Side-chain replacements in an antibody Fv against a phage head-tail connector protein

The target is a phage head-tail connector protein from Bacillota.

Target sequence: MLSLDTVKEFLRIDHNEEDGYLSVLLLLAKELCENYLRISPLDDEKECIRQAQLLVISHFYERRDGTPVPSAVYRLLDAYRNEVF

Starting Fv, with each chain numbered sequentially: VH: QVQLVQSGAEVKKPGSSVKVSCKASGGHARYYSIGWVRQAPGQGLEWVGSVDMDNGETNYARKFQGRVTITADKSSNIAYMELTSLRFEDTAVYYCARHPGTVKTPGRPYVGFQMEVWGQGTTVTVSS VL: QSALTQPPSASGSPGQSVTISCTGTYNDVRFRYSVSWYQQHAGKVPKLMIFEVNLRPSGVPDRFSGSKSGNTASLTVSGLQAEDEADYYCSSELSDSYTSVFGGGTKLTVL

Here is the predicted structure of the unmutated complex.
């Protein structure tokens, strides 16, 4: 599972005040990727899966205005799907 | 550092209403909710409801629906809880607390309910 | 509140471990990832000790740990100290309503 410390490093967060919110975003990113791939649990050792989750988290960290998740998320997940399946 | 400061103690008669304020200051969080939790003398914690400080969306415990209104003033970072038709059983300390906000997706909403930062409490006494 | 059941009391001697349970009723509560535990000393405001079953906020000692199995969450306090004497509450999300609920509380006594 992607760690909170990895998320904070990616977002360049140096405090603990948002750890709860980031944990909500971690759950969201995990479920989004699992549902898209129809896989549970995720292969969190694969870099494309890790990067896809980080992009989802970054997106919702910056905005809650209904803007769609970046298409790069799905391209990373598709690259995993083509490699494994 | 996030701090929550609540309005002062209230003494109210049965049948009246009370409105408690909770001002949030400091901290780094962009999205959060203010939840309300009460504790009657010698009793446990009881969740009342919450409001999203960004968009004003609310959720209420079933027990309080119809008597509670929770609101947010986004510009001042103040949340309010109003409880109407007060009864002797509403005598309690009312806490506000910050919890993670809601993230909506086409699938489902994601909400953290953990109360991370607490106000000092507001004592409401319902007495004849 | 019968949705989350805690024992009314627990006790242990200094240095020992104590486990407090929190059980959801089958029809009222479904645990997800969002079980939290709060410590409340007499006359004080509650403090978050554990969230999302087993995560510790910054500043909470690692002798406080959480776990979950089925419909039961557990808070374990190891290396028990006198200052651990307090009331402890679990909390969880109620399924389908996006609302929260607290357990009835457990008074922990350090002997």
């Amino acid at each position: 599972m992607l760690s909170l410390d990895t998320v904070k490093e990616f977002l360049r967060i140096d405090h603990n005040e948002e750890d709860g919110y980031l944990s909500v975003l971690l759950l969201l990113a995990k479920e989004l990727c699992e549902n898209y791939l129809r896989i549970s649990p995720l292969d969190d050792e694969k870099e494309c899966i890790r990067q896809a989750q980080l992009l989802v988290i970054s997106h919702f960290y910056e905005r809650r205005d209904g803007t769609p998740v970046p298409s790069a998320v799905y391209r990373l997940l598709d690259a995993y799907r083509n490699e494994v399946f | 550092q996030v701090q929550l400061v609540q309005s002062g103690a209230e003494v109210k008669k049965p049948g009246s209403s009370v409105k408690v304020s909770c001002k949030a200051s400091g901290g780094h969080a962009r999205y959060y909710s203010i939840g309300w939790v009460r504790q009657a003398p010698g009793q446990g914690l009881e969740w009342v409801g919450s409001v999203d400080m960004d968009n004003g969306e609310t959720n209420y415990a079933r027990k309080f629906q119809g008597r509670v209104t929770i609101t947010a003033d986004k510009s001042s970072n103040i949340a309010y809880m109003e409880l109407t038709s007060l009864r002797f059983e509403d005598t309690a300390v009312y806490y506000c607390a910050r919890h993670p906000g809601t993230v909506k997706t086409p699938g489902r909403p994601y909400v953290g309910f953990q109360m991370e930062v607490w106000g000092q409490g507001t004592t409401v006494t319902v007495s004849s | 509140q019968s949705a989350l059941t805690q024992p009314p009391s627990a006790s242990g001697s200094p240095g020992q471990s104590v486990t407090i349970s929190c059980t959801g009723t089958y029809n009222d509560v479904r645990f997800r990832y969002s079980v939290s535990w709060y410590q409340q000393h007499a006359g004080k405001v509650p403090k978050l000790m554990i969230f999302e079953v087993n995560l510790r906020p910054s500043g909470v000692p690692d002798r406080f740990s959480g776990s979950k199995s089925g419909n039961t969450a557990s808070l374990t306090v190891s290396g028990l100290q006198a200052e651990d004497e307090a009331d402890y509450y679990c909390s969880s999300e109620l399924s389908d309503s996006y609302t929260s609920v607290f357990g009835g509380g457990t008074k922990l006594t350090v002997l």

All structures and outcomes here are computed rather than measured, and real binding may differ.

Next to the starting design, the heavy Arg30Tyr candidate is predicted to bind worse. The arginine, in CDR-H1, forms a salt bridge with target Glu62, whereas the tyrosine rests against target Glu18. That packing seems a poor exchange for a charge pair, and the starting Fv remains the working design.

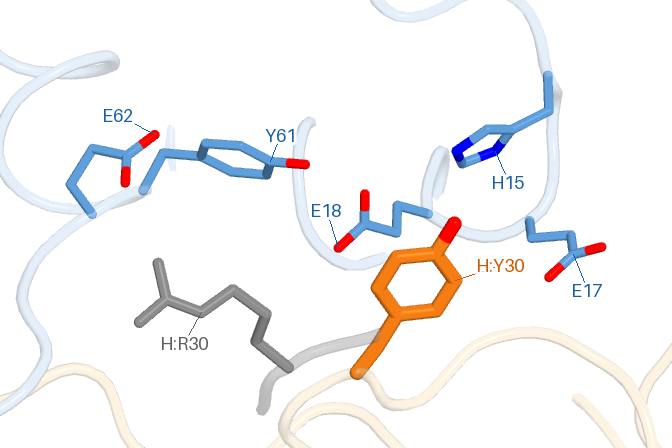
Heavy Arg30Tyr, with the old side chain in gray, the new one in orange, and target residues including Glu18 and Glu62 in blue. Dashes in these pictures mark polar contacts in a single prediction; the text follows the consensus of the predictions, so the two can differ.

Heavy Arg108Phe, in CDR-H3, weakens predicted binding. The ring reaches target Leu28 and Leu32, but the salt bridge to target Glu31 goes, as does the hydrogen bond from heavy Tyr110 to that glutamate. Depriving the carboxylate of these polar partners probably costs more than the new packing returns.

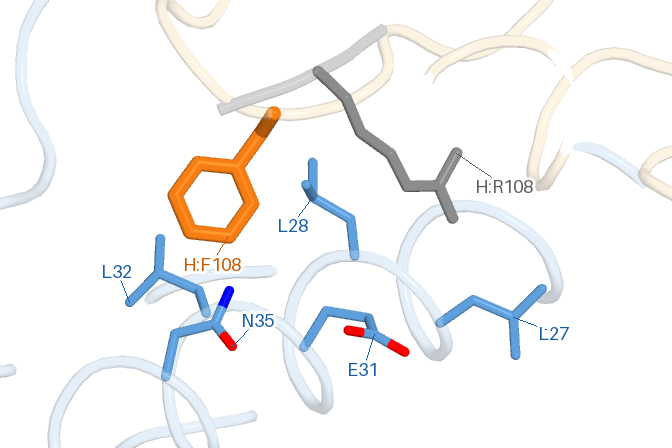
Heavy Arg108Phe beside target Leu28, Glu31 and Leu32.

All told, the candidate with heavy Tyr31Glu, Arg108Tyr and Tyr110Arg is expected to bind more weakly. Heavy Glu31 pairs with target Arg64 but lacks the tyrosine's contact with target Tyr21. Heavy Arg110 takes over the salt bridge to target Glu31, while heavy Tyr108 lies against target Leu32 and Asn35. The charges still match, so lost aromatic packing at heavy positions 31 and 110 may be responsible.

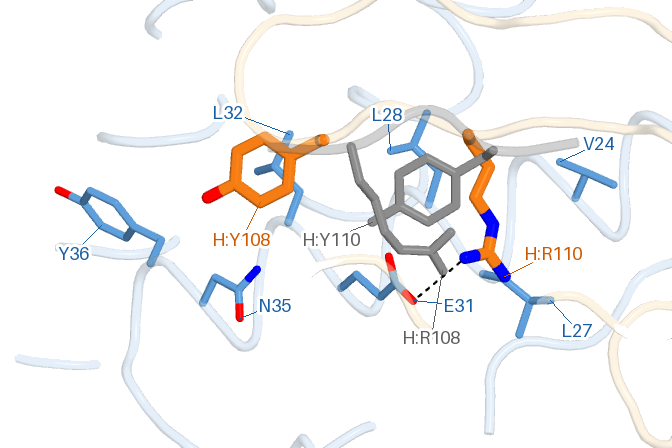
Heavy Tyr110Arg and Arg108Tyr with target Val24, Leu28, Glu31, Leu32 and Asn35.

Introducing heavy Thr102Leu, Arg108Ser and Glu116Phe into CDR-H3 sharply decreases predicted affinity. In the working design, these positions supply a backbone hydrogen bond to target Arg64, the salt bridge to target Glu31 and a hydrogen bond to the backbone of target Gly20, respectively. The candidate cannot be placed reliably on the target, so its new contacts are unknown.

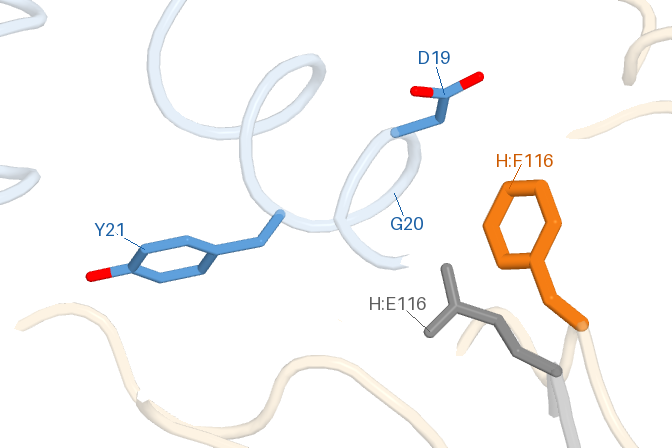
Heavy Glu116Phe near target Asp19, Gly20 and Tyr21.

Consider heavy Ala29Pro, Arg30Ser and Gly101Leu, which together make modelled binding far worse. The original alanine and glycine only graze the target, while the arginine pairs with target Glu62. Serine cannot form that salt bridge and proline may distort CDR-H1, but without a trustworthy complex these remain guesses.

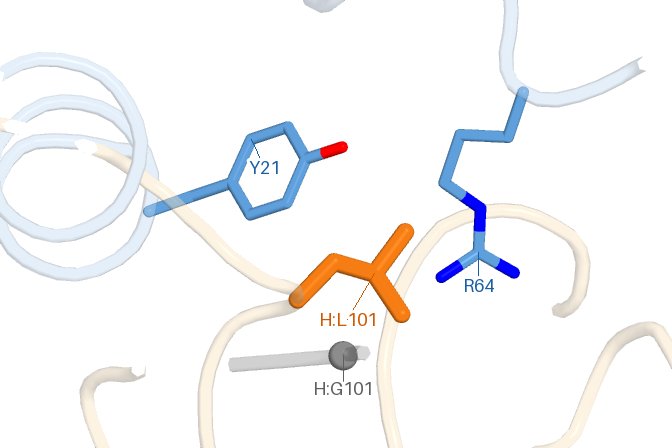
Heavy Gly101Leu, laid onto the earlier design's pose, with target Tyr21 and Arg64.

Next to the working design, the candidate with heavy Tyr31Asp, heavy Tyr110His and light Tyr33Arg is predicted to bind much worse. Heavy Tyr31 normally covers target Tyr21 and Arg64, and the other tyrosines meet at target Leu27. More polar side chains plausibly suit these surfaces poorly, although no dependable binding geometry emerges to show it.

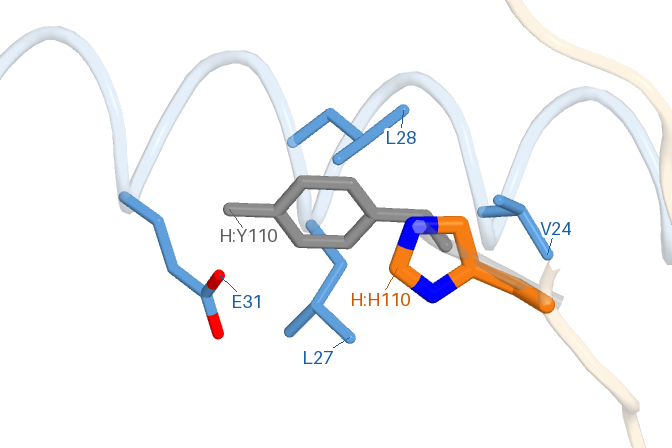
Heavy Tyr110His with target Val24, Leu27, Leu28 and Glu31.

Combining heavy Asp52Asn, heavy Tyr110Phe and light Leu55Tyr weakens computed binding. The neutral asparagine in CDR-H2 loses the salt bridge to target Arg64. The phenylalanine keeps the packing on target Leu27, Leu28 and Glu31 but has no hydroxyl to bond with the glutamate, and light Tyr55 reaches target Leu4. The lost charge pair is a reasonable suspect, though it is not tested alone.

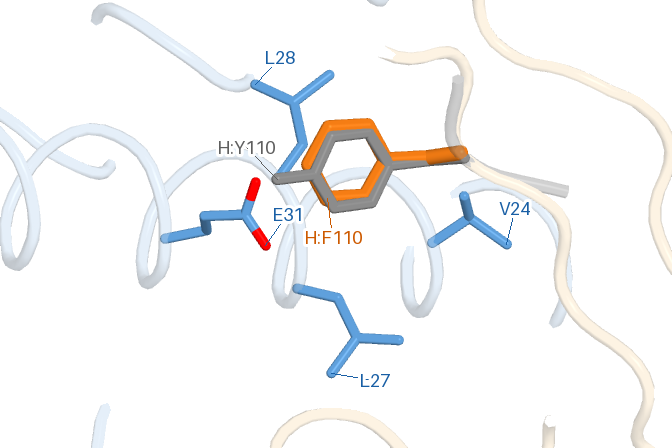
Heavy Tyr110Phe against target Val24, Leu27, Leu28 and Glu31.

Overall, the candidate with heavy Gly107Phe, Tyr110Phe and Glu116Met is predicted to bind more strongly, and it becomes the working design. Where glycine made no lasting contact, heavy Phe107 lies on target Glu31 and Leu32, and heavy Phe110 preserves the tyrosine's packing. Heavy Met116 gives up the hydrogen bond to target Gly20, but heavy Gln114 now bonds to that backbone and to target Ser23. Broader coverage of the helix may explain the gain, but the credit belongs to the set.

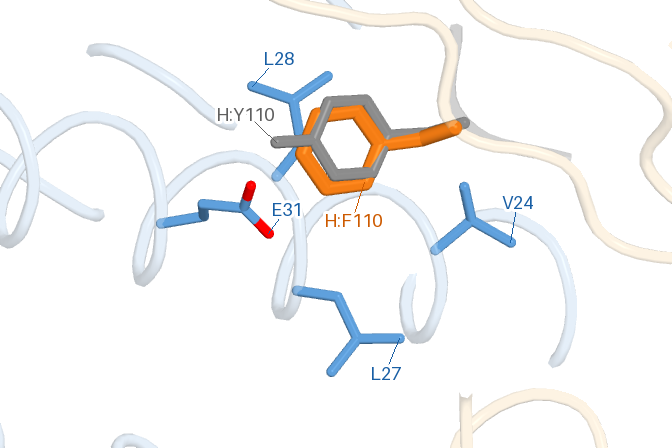
Heavy Tyr110Phe alongside target Val24, Leu27, Leu28 and Glu31.

Introducing heavy Gly27Ser, heavy Tyr31Arg and light Leu55Phe greatly decreases expected affinity. The serine makes no stable contact, and the phenylalanine settles on target Leu4, Ser23 and Leu26. Heavy Arg31 stays against target Arg64 but loses the tyrosine's packing on target Tyr21 and Arg63. The salt bridge from heavy Asp54 to target Arg64 also disappears, along with CDR-H1 hydrogen bonds to target Glu17 and Glu62. Placing like charges together may unsettle this region.

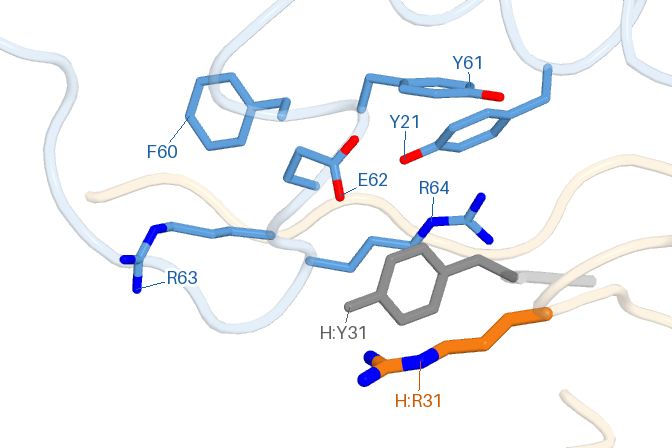
Heavy Tyr31Arg among target Tyr21, Glu62, Arg63 and Arg64.

Take heavy Gly101Ile, which improves predicted binding and is carried forward. The glycine has no steady partner, whereas the isoleucine nestles against target Tyr21 and Arg64. Heavy Tyr31 loses touch with target Tyr21, and hydrogen bonds to target Glu62 and Arg64 go, but the added nonpolar packing from CDR-H3 apparently outweighs those losses.

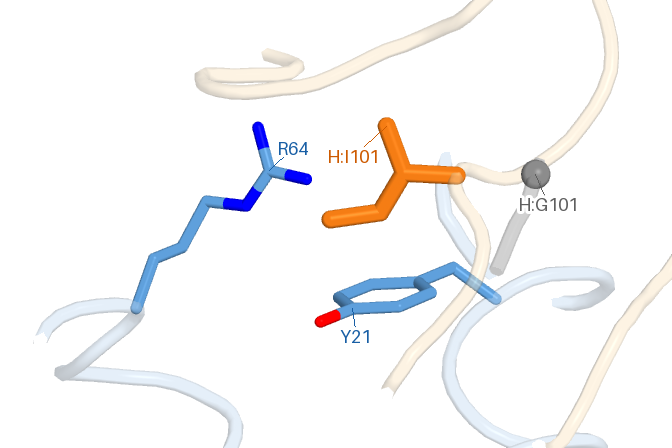
Heavy Gly101Ile with target Tyr21 and Arg64.

Next to the working design, the heavy Val111Phe candidate is modelled to bind about equally well. Either side chain merely brushes target Val24, so the larger ring seems to find nothing more to cover. Heavy Arg98 loses a hydrogen bond to the backbone of target Glu17 at no evident cost. The valine stays.

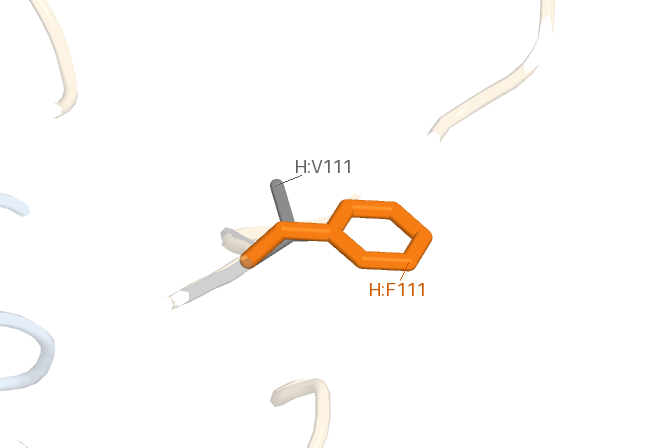
Heavy Val111Phe, with no target residue close enough to draw.

Together, heavy His28Phe, Arg98Lys and Arg108Glu severely weaken predicted binding. The phenylalanine reproduces the histidine's contacts with target His15 and Glu17, but the lysine loses the salt bridge and hydrogen bond to target Glu17. Heavy Glu108 no longer engages target Glu31, and heavy Phe107 comes away from target Glu31 and Leu32. Repulsion between the glutamates could be displacing that part of the loop.

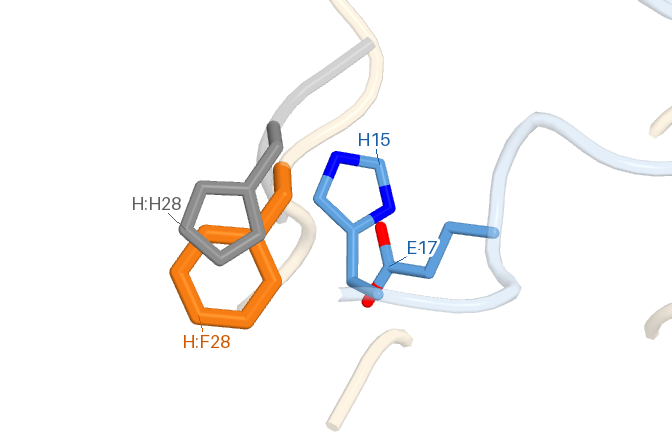
Heavy His28Phe beside target His15 and Glu17.

All told, the candidate with light Glu52Thr, Val53Thr and Leu55Phe is expected to bind more strongly, and these CDR-L2 replacements join the working design. Light Thr52 keeps the glutamate's contact with target Ser23, adds a hydrogen bond to it and reaches target Leu27. Light Phe55 covers target Leu4 and Ser23, where leucine hardly reached, while light position 53 stays out of contact. A closer fit to this largely uncharged patch is a likely explanation, although the individual contributions cannot be separated.

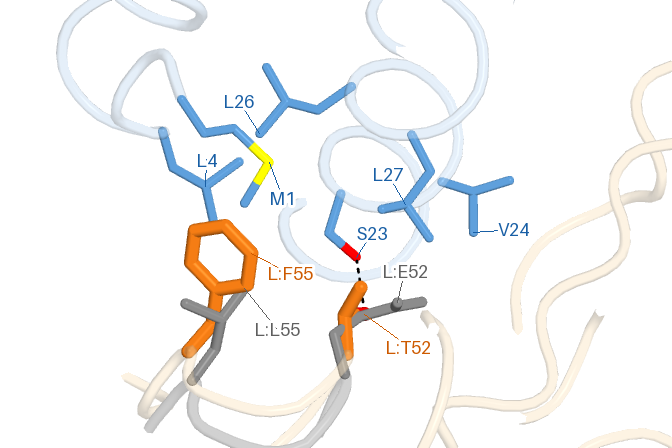
Light Glu52Thr and Leu55Phe with target Leu4, Ser23, Leu26 and Leu27.

Introducing light Phe51Trp into the framework decreases computed affinity. Tryptophan retains the contacts with target Leu4, Asp19 and Gly20 and hydrogen-bonds to target Ser23. However, light Thr52 loses target Leu27, and light Phe55 loses target Leu4 and Ser23, suggesting that the bigger ring crowds its neighbours.

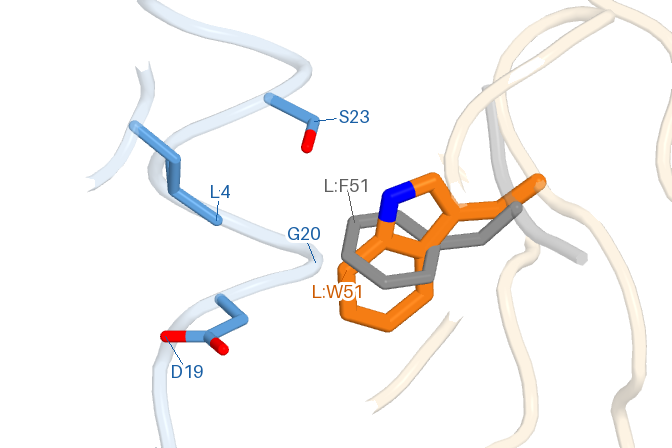
Light Phe51Trp with target Leu4, Asp19, Gly20 and Ser23.

Consider heavy Ile101Val, which leaves predicted binding essentially alone. Valine still sits against target Tyr21 and Arg64, so a slightly smaller branched side chain appears sufficient. The working design keeps isoleucine.

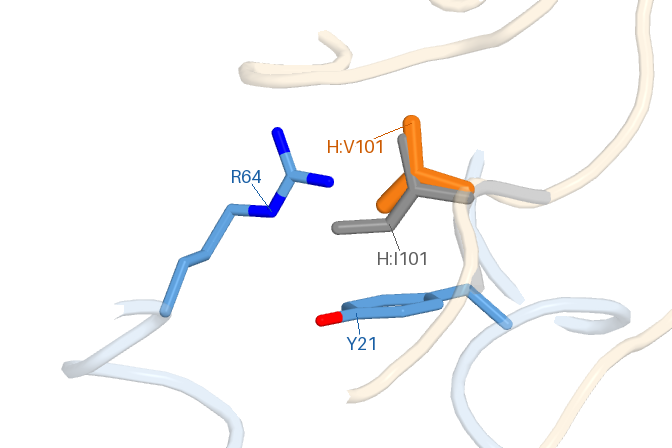
Heavy Ile101Val beside target Tyr21 and Arg64.

Compared with the working design, the heavy Gly112Phe candidate is predicted to bind far worse. The glycine only skims target Val24, while the ring presses on target Val24 and Leu27. Meanwhile heavy Phe110 loses target Leu27 and heavy Gln114 loses target Gly20. These exchanges hardly explain so large a drop, and CDR-H3 may need glycine's small size or backbone freedom here.

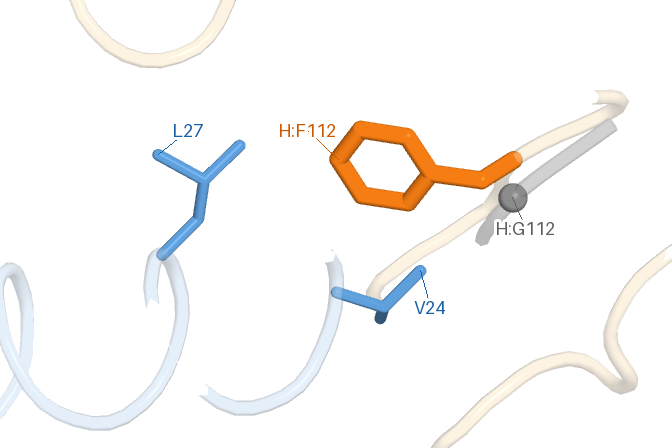
Heavy Gly112Phe near target Val24 and Leu27.

Combining heavy Pro100Leu, Thr105Tyr and Arg108His greatly weakens modelled binding. In the working design, the proline rests on target Gly20 and Tyr21, the threonine meets target Leu28 and Phe60, and the arginine pairs with target Glu31. Extra bulk and a lost charge could both matter, but the candidate's placement is too uncertain to tell.

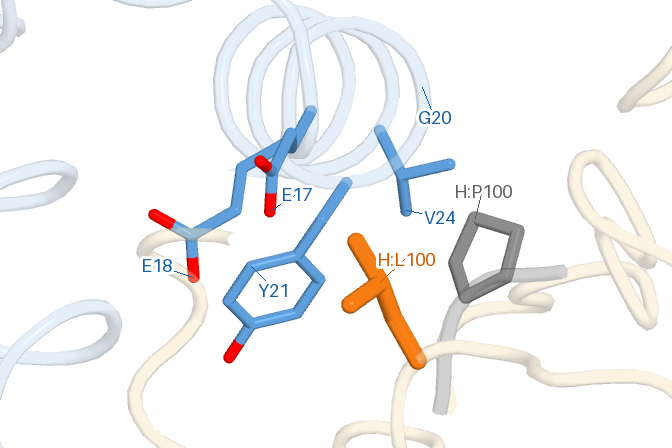
Heavy Pro100Leu with target Glu17, Gly20, Tyr21 and Val24.

The best design overall carries heavy Gly101Ile, Gly107Phe, Tyr110Phe and Glu116Met with light Glu52Thr, Val53Thr and Leu55Phe. It is predicted to bind far better than the start, with a confidently modelled interface.

Final sequence: VH: QVQLVQSGAEVKKPGSSVKVSCKASGGHARYYSIGWVRQAPGQGLEWVGSVDMDNGETNYARKFQGRVTITADKSSNIAYMELTSLRFEDTAVYYCARHPITVKTPFRPFVGFQMMVWGQGTTVTVSS VL: QSALTQPPSASGSPGQSVTISCTGTYNDVRFRYSVSWYQQHAGKVPKLMIFTTNFRPSGVPDRFSGSKSGNTASLTVSGLQAEDEADYYCSSELSDSYTSVFGGGTKLTVL

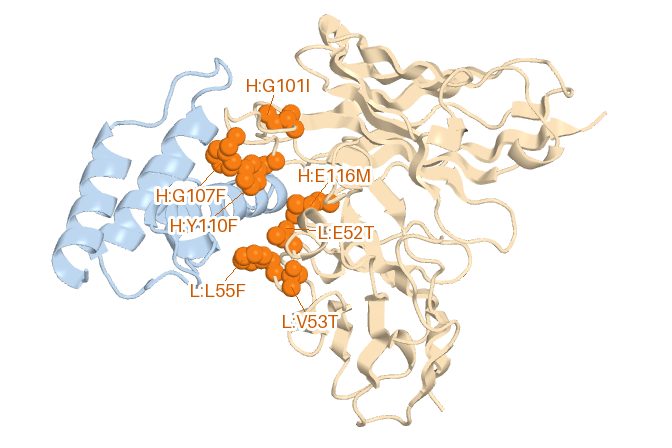
The final complex, with the target in pale blue, the binder in pale orange and side chains that differ from the start as orange spheres.

The predictions favor a binder that lays nonpolar side chains along the target helix from Tyr21 to Leu32. CDR-H3 does most of this, with heavy Pro100, Val103 and Thr105, isoleucine or valine at heavy 101, and phenylalanines at heavy 107 and 110. Light Phe51, Thr52 and Phe55 extend the interface over target Leu4, Ser23 and Leu27. Of the retained replacements, only heavy Gly101Ile is shown to help the prediction on its own.

Around that core, the predictions favor matched charges: heavy Arg30, Arg98 and Arg108 facing target Glu62, Glu17 and Glu31, respectively, and heavy Asp52 and Asp54 facing target Arg64. They argue against trading heavy Arg30 or Arg108 for an aromatic ring, and against enlarging heavy Gly112 or light Phe51, where new contacts come at a neighbour's expense. Charged replacements for heavy Tyr31 also look best avoided, although they appear only in combinations.